Researcher: The target is an acyl-CoA thioesterase from Chloroflexota: MYSHESLIRVRYAETDAMGVVHHSSYIVWFELARTDWLEARGYSYAEFEATGYYLVVTEIGARYLRPARYGHDVIVRATLTEPRSRGLRYDYEVRHGGTQEVLITGFSRHILTDHQGNIRKFPAYMWETLQGPKET

The starting nanobody, numbered sequentially along the chain, is: QVQLVESGGGLVQAGGSLRLSCAASGSIFSDGMMGWYRQAPGKERELVAAINSSGGSTYYADSVKGRFTISRDNAKNTVYLQMNSLKPEDTAVYYCAARIDASRSAYWGQGTQVTVSS

Predicted structure:
Amino acid sequence: MYSHESLIRVRYAETDAMGVVHHSSYIVWFELARTDWLEARGYSYAEFEATGYYLVVTEIGARYLRPARYGHDVIVRATLTEPRSRGLRYDYEVRHGGTQEVLITGFSRHILTDHQGNIRKFPAYMWETLQGPKET
Amino acid sequence: QVQLVESGGGLVQAGGSLRLSCAASGSIFSDGMMGWYRQAPGKERELVAAINSSGGSTYYADSVKGRFTISRDNAKNTVYLQMNSLKPEDTAVYYCAARIDASRSAYWGQGTQVTVSS
């Protein structure tokens, strides 16, 4: 499966009183990474949603191995692992940008809905993006 | 408005060298992590090298370690990619990218073509 790696600097606002990135901030980074993943393939969530669809999170999880801290730069890798006609899964890896140590791993599962909440098949143009770059 | 402008691409024979430049506008250069990505035809865009705001920490993809060097000149607001010992498989459009933090979208240049002939 194809992946994308996003560059992120840790903000002070993302940290708790101990200077450690709050556990919920990683969920936001996962969203950023899958947004970047889609944009690297020529699509945006905003454009996609304007055509009549939502990609709805049904499950999300994280394993916290080591904390990120204020002052760190991190690389977040999003990998599409389970593309299906009506849903998909991303796997995530957050690593320290300097040492390459893995800090957090995670995943998210999604279904495709229309604006009325009905589950839909991915449209052809989006399905092709999920299967990887087109052959030239 | 933040802008990233790449230059230095071109045609080069295998074993040759090129130096890519990315000129950045405004404060993004001093604050953000910056990187070079590449995309070959029919391939996904991949991160090739990254450098932190101070220049003290760098990352390289395994495919380019020992051949490529990322650096930055904060006085010129420019990030460089020195590409040595070029191979035909290094042929791609190379993009400069920057991100200040997770609250903002990444900034991308328009890309510069590198073609390595055998």

Modeller: All structures and outcomes here are computed predictions, untested by experiment.

Researcher: What does R99N do in the binder's CDR3?

Modeller: It is strongly disfavored by the calculation. R99 hydrogen-bonds to the backbone of target L7, packs against L7, I8 and L32, and forms a salt bridge with D36. The mutant has no reliable pose, probably because short, neutral asparagine cannot span those partners.

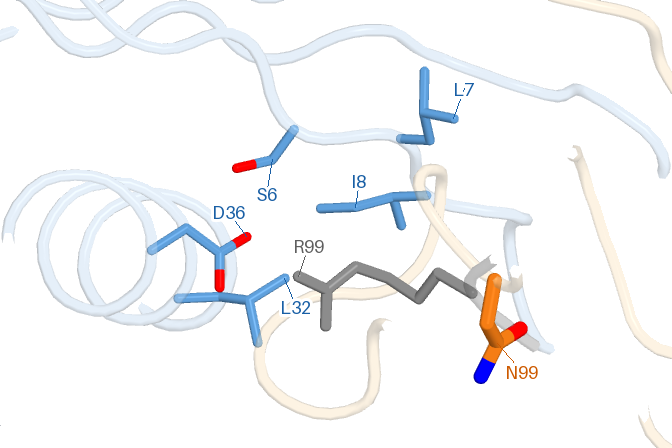
R99N overlaid on the parent's pose, with the old side chain gray, the new one orange and target residues, including L7, L32 and D36, blue. Here and below, any dashes link polar atoms that lie close in one sampled model; the text goes by what most predictions agree on, which may be fewer bonds.

Researcher: And A50D, in CDR2?

Modeller: That is predicted to weaken binding greatly. A50 just grazes target L7, and with aspartate the binder finds no settled placement. A charge beside that leucine may be costly to bury.

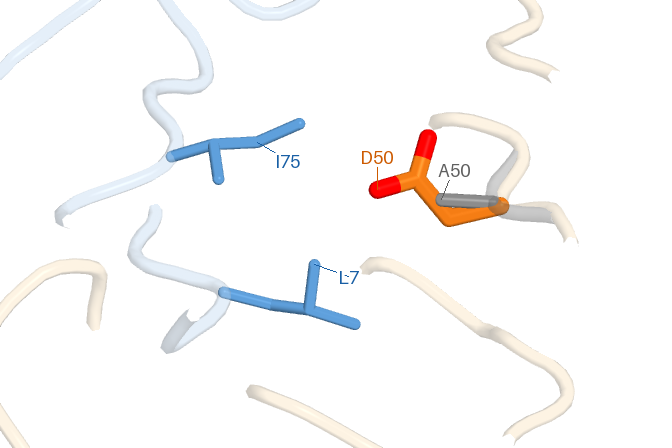
A50D overlaid on the parent's pose, with target L7 and I75.

Researcher: What about M33I and G35I in CDR1, together with S53N and S57Y in CDR2?

Modeller: The calculation heavily disfavors the combination. In the parent, M33 rests on target L7, D73 and I75, while G35, S53 and S57 lightly touch L7, R9 and G98, respectively. No dependable complex emerges. Added bulk could crowd the interface, but no single substitution can be blamed.

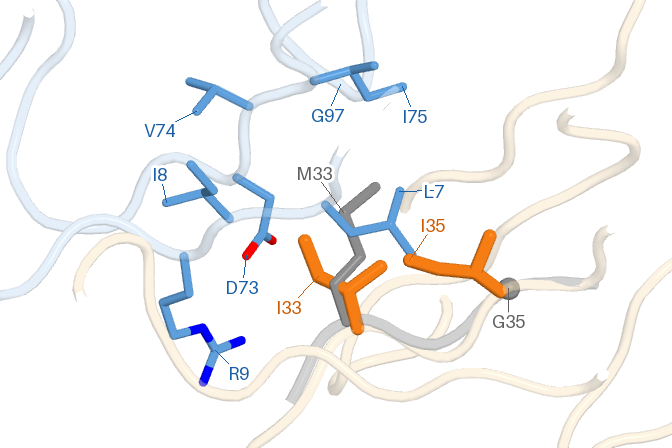
M33I and G35I overlaid on the parent's pose, with target residues including L7, D73 and I75.

Researcher: Suppose we combine S53Y, Y59L, R99I and S103Y?

Modeller: Predicted binding is far weaker, and the pose is uncertain. In the parent, S53 skims target R9, Y59 lies against I75 and Q100, and S103 against R11. Isoleucine cannot make R99's salt bridge with target D36, which might be explanation enough, though the four effects cannot be separated.

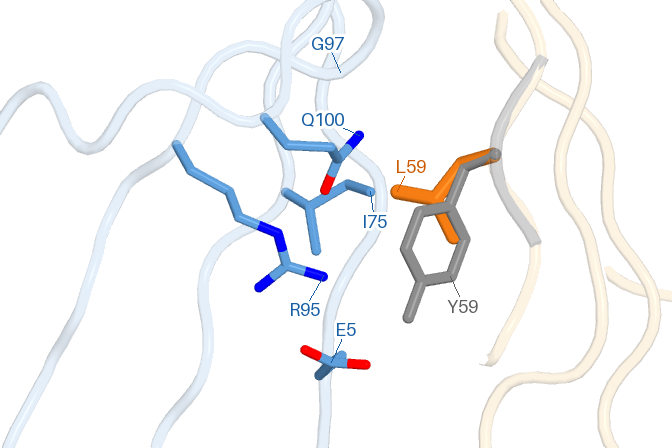
Y59L overlaid on the parent's pose, with target residues including I75 and Q100.

Researcher: How does R99K fare, with the positive charge retained?

Modeller: It is sharply disfavored by the calculation, with no trustworthy pose. Charge alone seems insufficient. Arginine's broad guanidinium group can probably engage both the target's L7 backbone and D36 in a way that lysine, asparagine and isoleucine cannot.

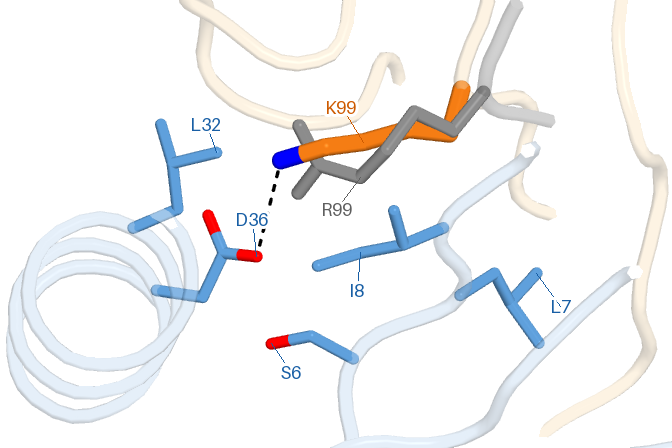
R99K with target S6, L7, I8, L32 and D36.

Researcher: What happens with A50K?

Modeller: A large loss of binding is predicted. Alanine's light touch on target L7 gives way to an uncertain placement. Both charges fare poorly here, suggesting that the spot suits something small and nonpolar.

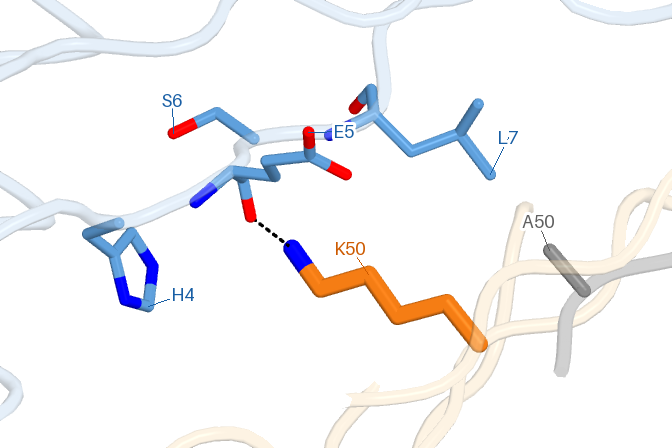
A50K with target H4, E5, S6 and L7.

Researcher: And G35S by itself?

Modeller: The calculation strongly disfavors it. G35 sits at the edge of target L7, and the serine mutant does not dock convincingly. As the isoleucine-containing mutant also fares poorly, there may be no room for a side chain, or the binder's own fold may need glycine.

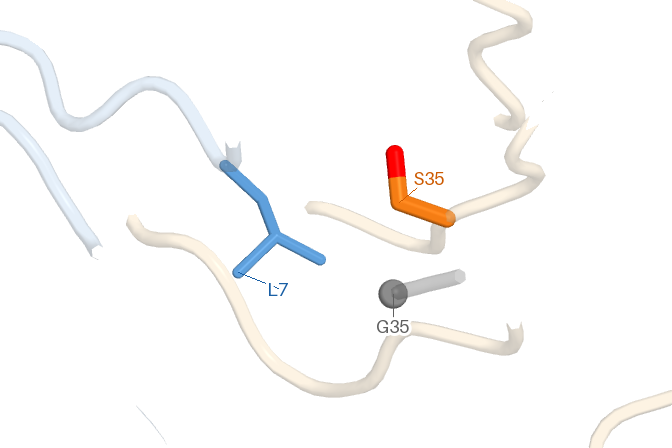
G35S with target L7.

Researcher: What does S54D do in CDR2?

Modeller: It is predicted to strengthen binding, so this mutant becomes the parent. Neither serine nor aspartate makes a lasting contact with the target, which leaves the gain unexplained.

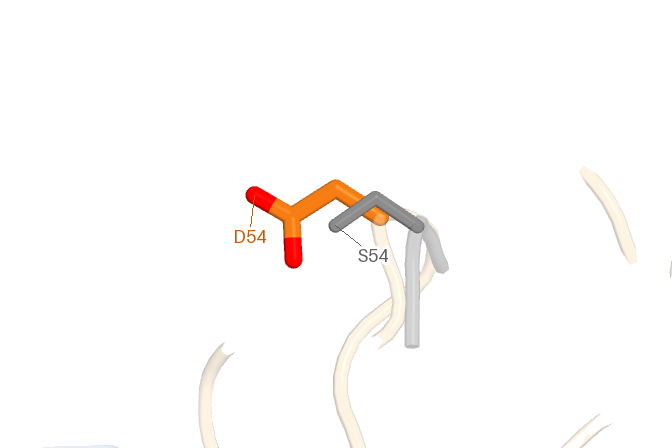
S54D, with no target residue close enough to be drawn.

Researcher: How about D101Y in CDR3?

Modeller: Binding is predicted to weaken. D101 packs against target R11. Tyrosine reaches both R9 and R11, but the binder's S103 loses its contact with R11. A negative charge plausibly suits these two arginines better than a ring does.

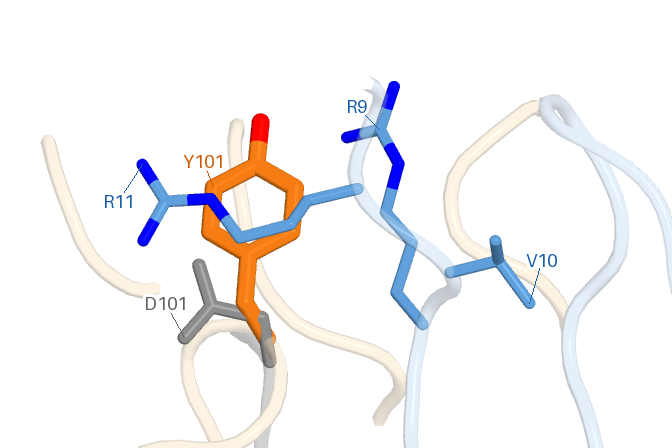
D101Y with target R9, V10 and R11.

Researcher: And S103A, further along that loop?

Modeller: This one is disfavored by the calculation. Serine lies against target R11, whereas alanine keeps no regular contact. The binder's I100 gains a backbone hydrogen bond to R11, apparently without making up the difference.

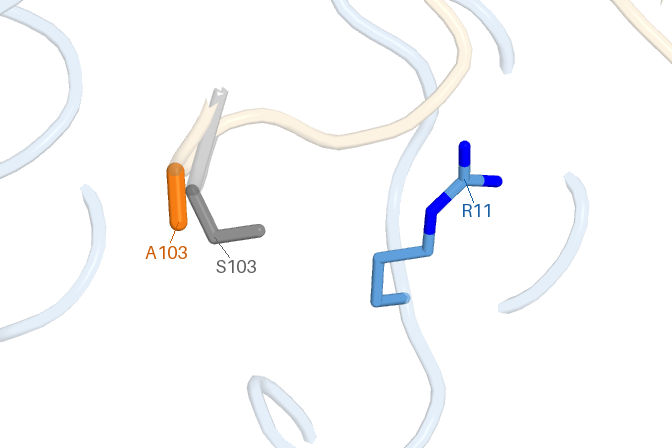
S103A with target R11.

Researcher: What comes of M33R in CDR1?

Modeller: It is predicted to weaken binding severely. Methionine covers target L7, D73 and I75, and the mutant has no credible pose. Although arginine could in principle pair with D73, the neighboring hydrophobic residues probably prefer a flexible, uncharged chain.

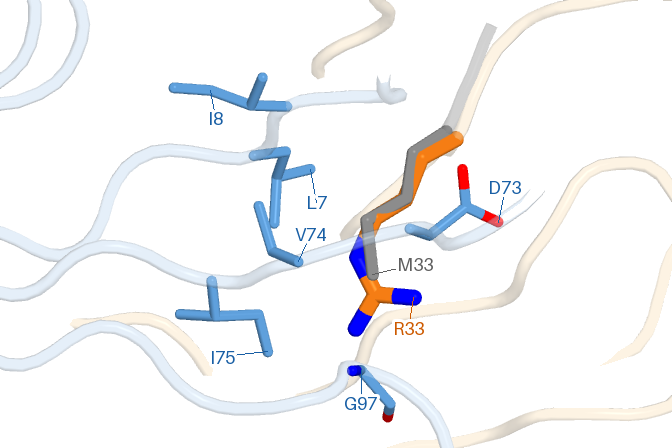
M33R overlaid on the parent's pose, with target residues including L7, D73 and I75.

Researcher: What about A102I in CDR3?

Modeller: The calculation disfavors it. Alanine brushes target I8, R9, E14, W29 and L32, and isoleucine touches I8, R11, E14 and L32 just as lightly. Meanwhile, binder M33, N52 and D101 lose their packing on target I75, D73 and R11, respectively. The extra bulk may nudge the binder out of place.

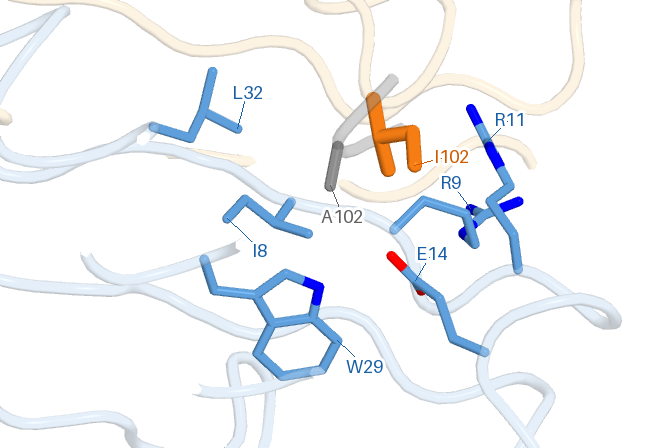
A102I with target I8, R9, R11, E14, W29 and L32.

Researcher: And A106L, also in CDR3?

Modeller: It is favored by the calculation and joins S54D in the parent. Alanine has no consistent contact, while leucine just reaches D36 on a target helix. Elsewhere, binder E44 gains packing on target S3, A50 packs on L7, and N52 hydrogen-bonds to D73. Binder M33 loses its packing on I75, and R99 on L7 and I8. The benefit may come from this resettling more than from leucine's own contact.

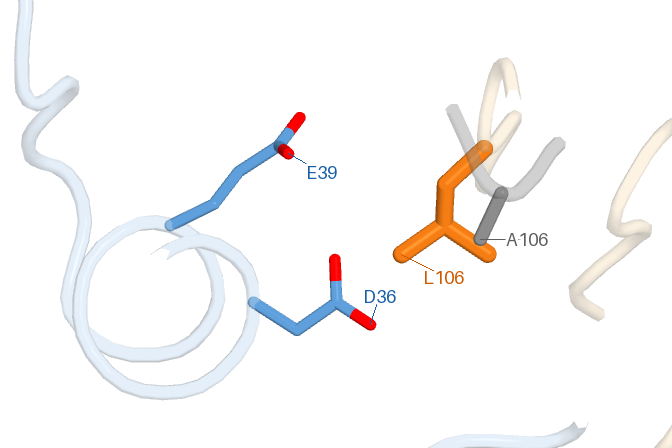
A106L with target D36 and E39.

Researcher: What if S53V, D54L and S57A in CDR2 come together with I100N in CDR3?

Modeller: The set is predicted to strengthen binding, and all four pass into the parent. Their own contacts change little. Position 53 loses its faint touch on target R9, 54 grazes R9 before and after, 57 still grazes D73, and 100 has no stable contact either way.

The clearer change is at binder D101, which gains a salt bridge with target R9, plus packing and a backbone hydrogen bond with R11. The loops may be better positioned, but no one substitution can take the credit. Position 54 evidently need not be acidic in this setting.

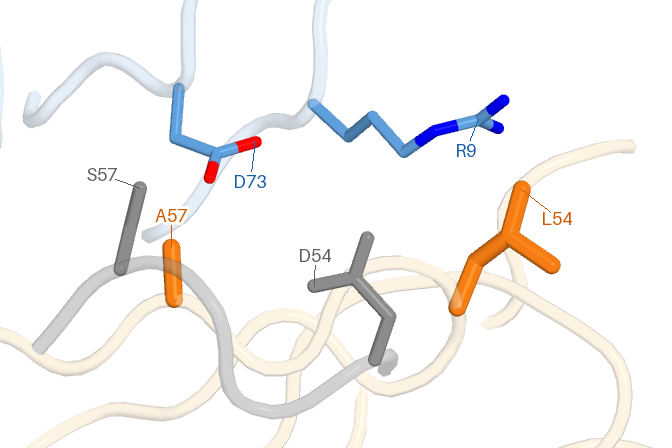
S57A and D54L with target R9 and D73.

Researcher: How does D101W do on that parent?

Modeller: Weaker binding is predicted, so D101 stays. Tryptophan packs against target R9 and R11 and keeps the backbone hydrogen bond to R11. However, the R9 salt bridge disappears, as does binder A102's backbone hydrogen bond to R11. As with tyrosine, a ring seems a poor exchange for the carboxylate.

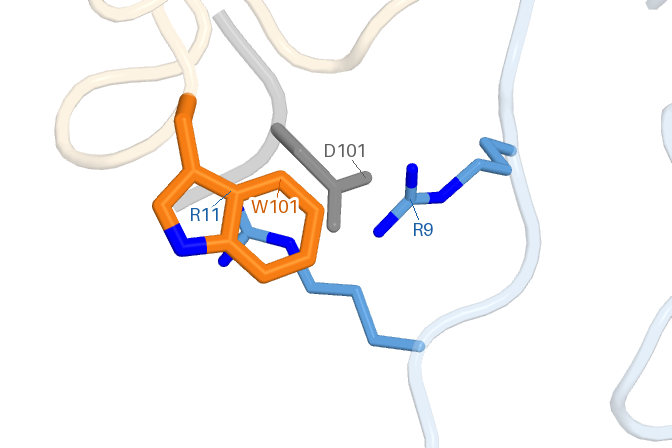
D101W with target R9 and R11.

Researcher: Which design comes out best overall?

Modeller: The one carrying S53V, S54L, S57A, I100N and A106L relative to the start. It is predicted to bind far more strongly than the starting nanobody, with a confidently modelled interface: QVQLVESGGGLVQAGGSLRLSCAASGSIFSDGMMGWYRQAPGKERELVAAINVLGGATYYADSVKGRFTISRDNAKNTVYLQMNSLKPEDTAVYYCAARNDASRSLYWGQGTQVTVSS

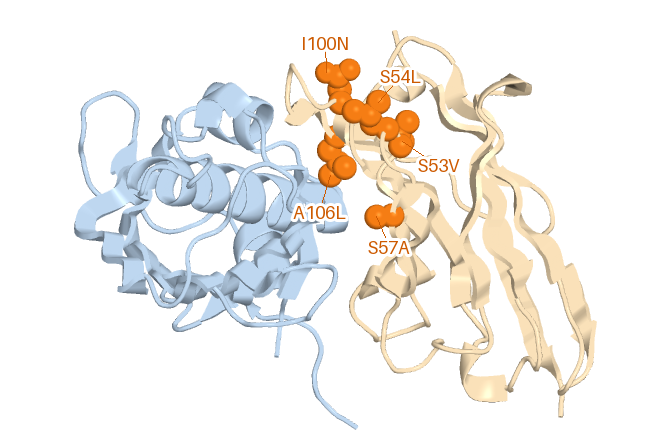
The final complex, with the target pale blue, the binder pale orange and side chains that differ from the start as orange spheres.

Researcher: So what does this target want from a binder?

Modeller: The predictions favor arginine at binder position 99, linking the target's L7 backbone to D36, and aspartate at 101, facing R9 and R11. Around target L7, they favor flexible M33, glycine at 35 and small, nonpolar A50. In CDR3, they prefer alanine at 102, serine at 103 and leucine at 106.

Other modelled contacts are not probed individually. Binder N52 and Y59 hydrogen-bond to target D73, and R104 pairs with E14. In the framework, Y37 and W108 pack on target H4, L47 covers E5, L7 and I75, and E44 pairs with R41.

The calculation disfavors replacing R99, even with lysine, as well as charges at 33 or 50, side chains at 35, aromatic rings at 101 and extra bulk at 102. Its gains come from peripheral positions, with the central residues left intact.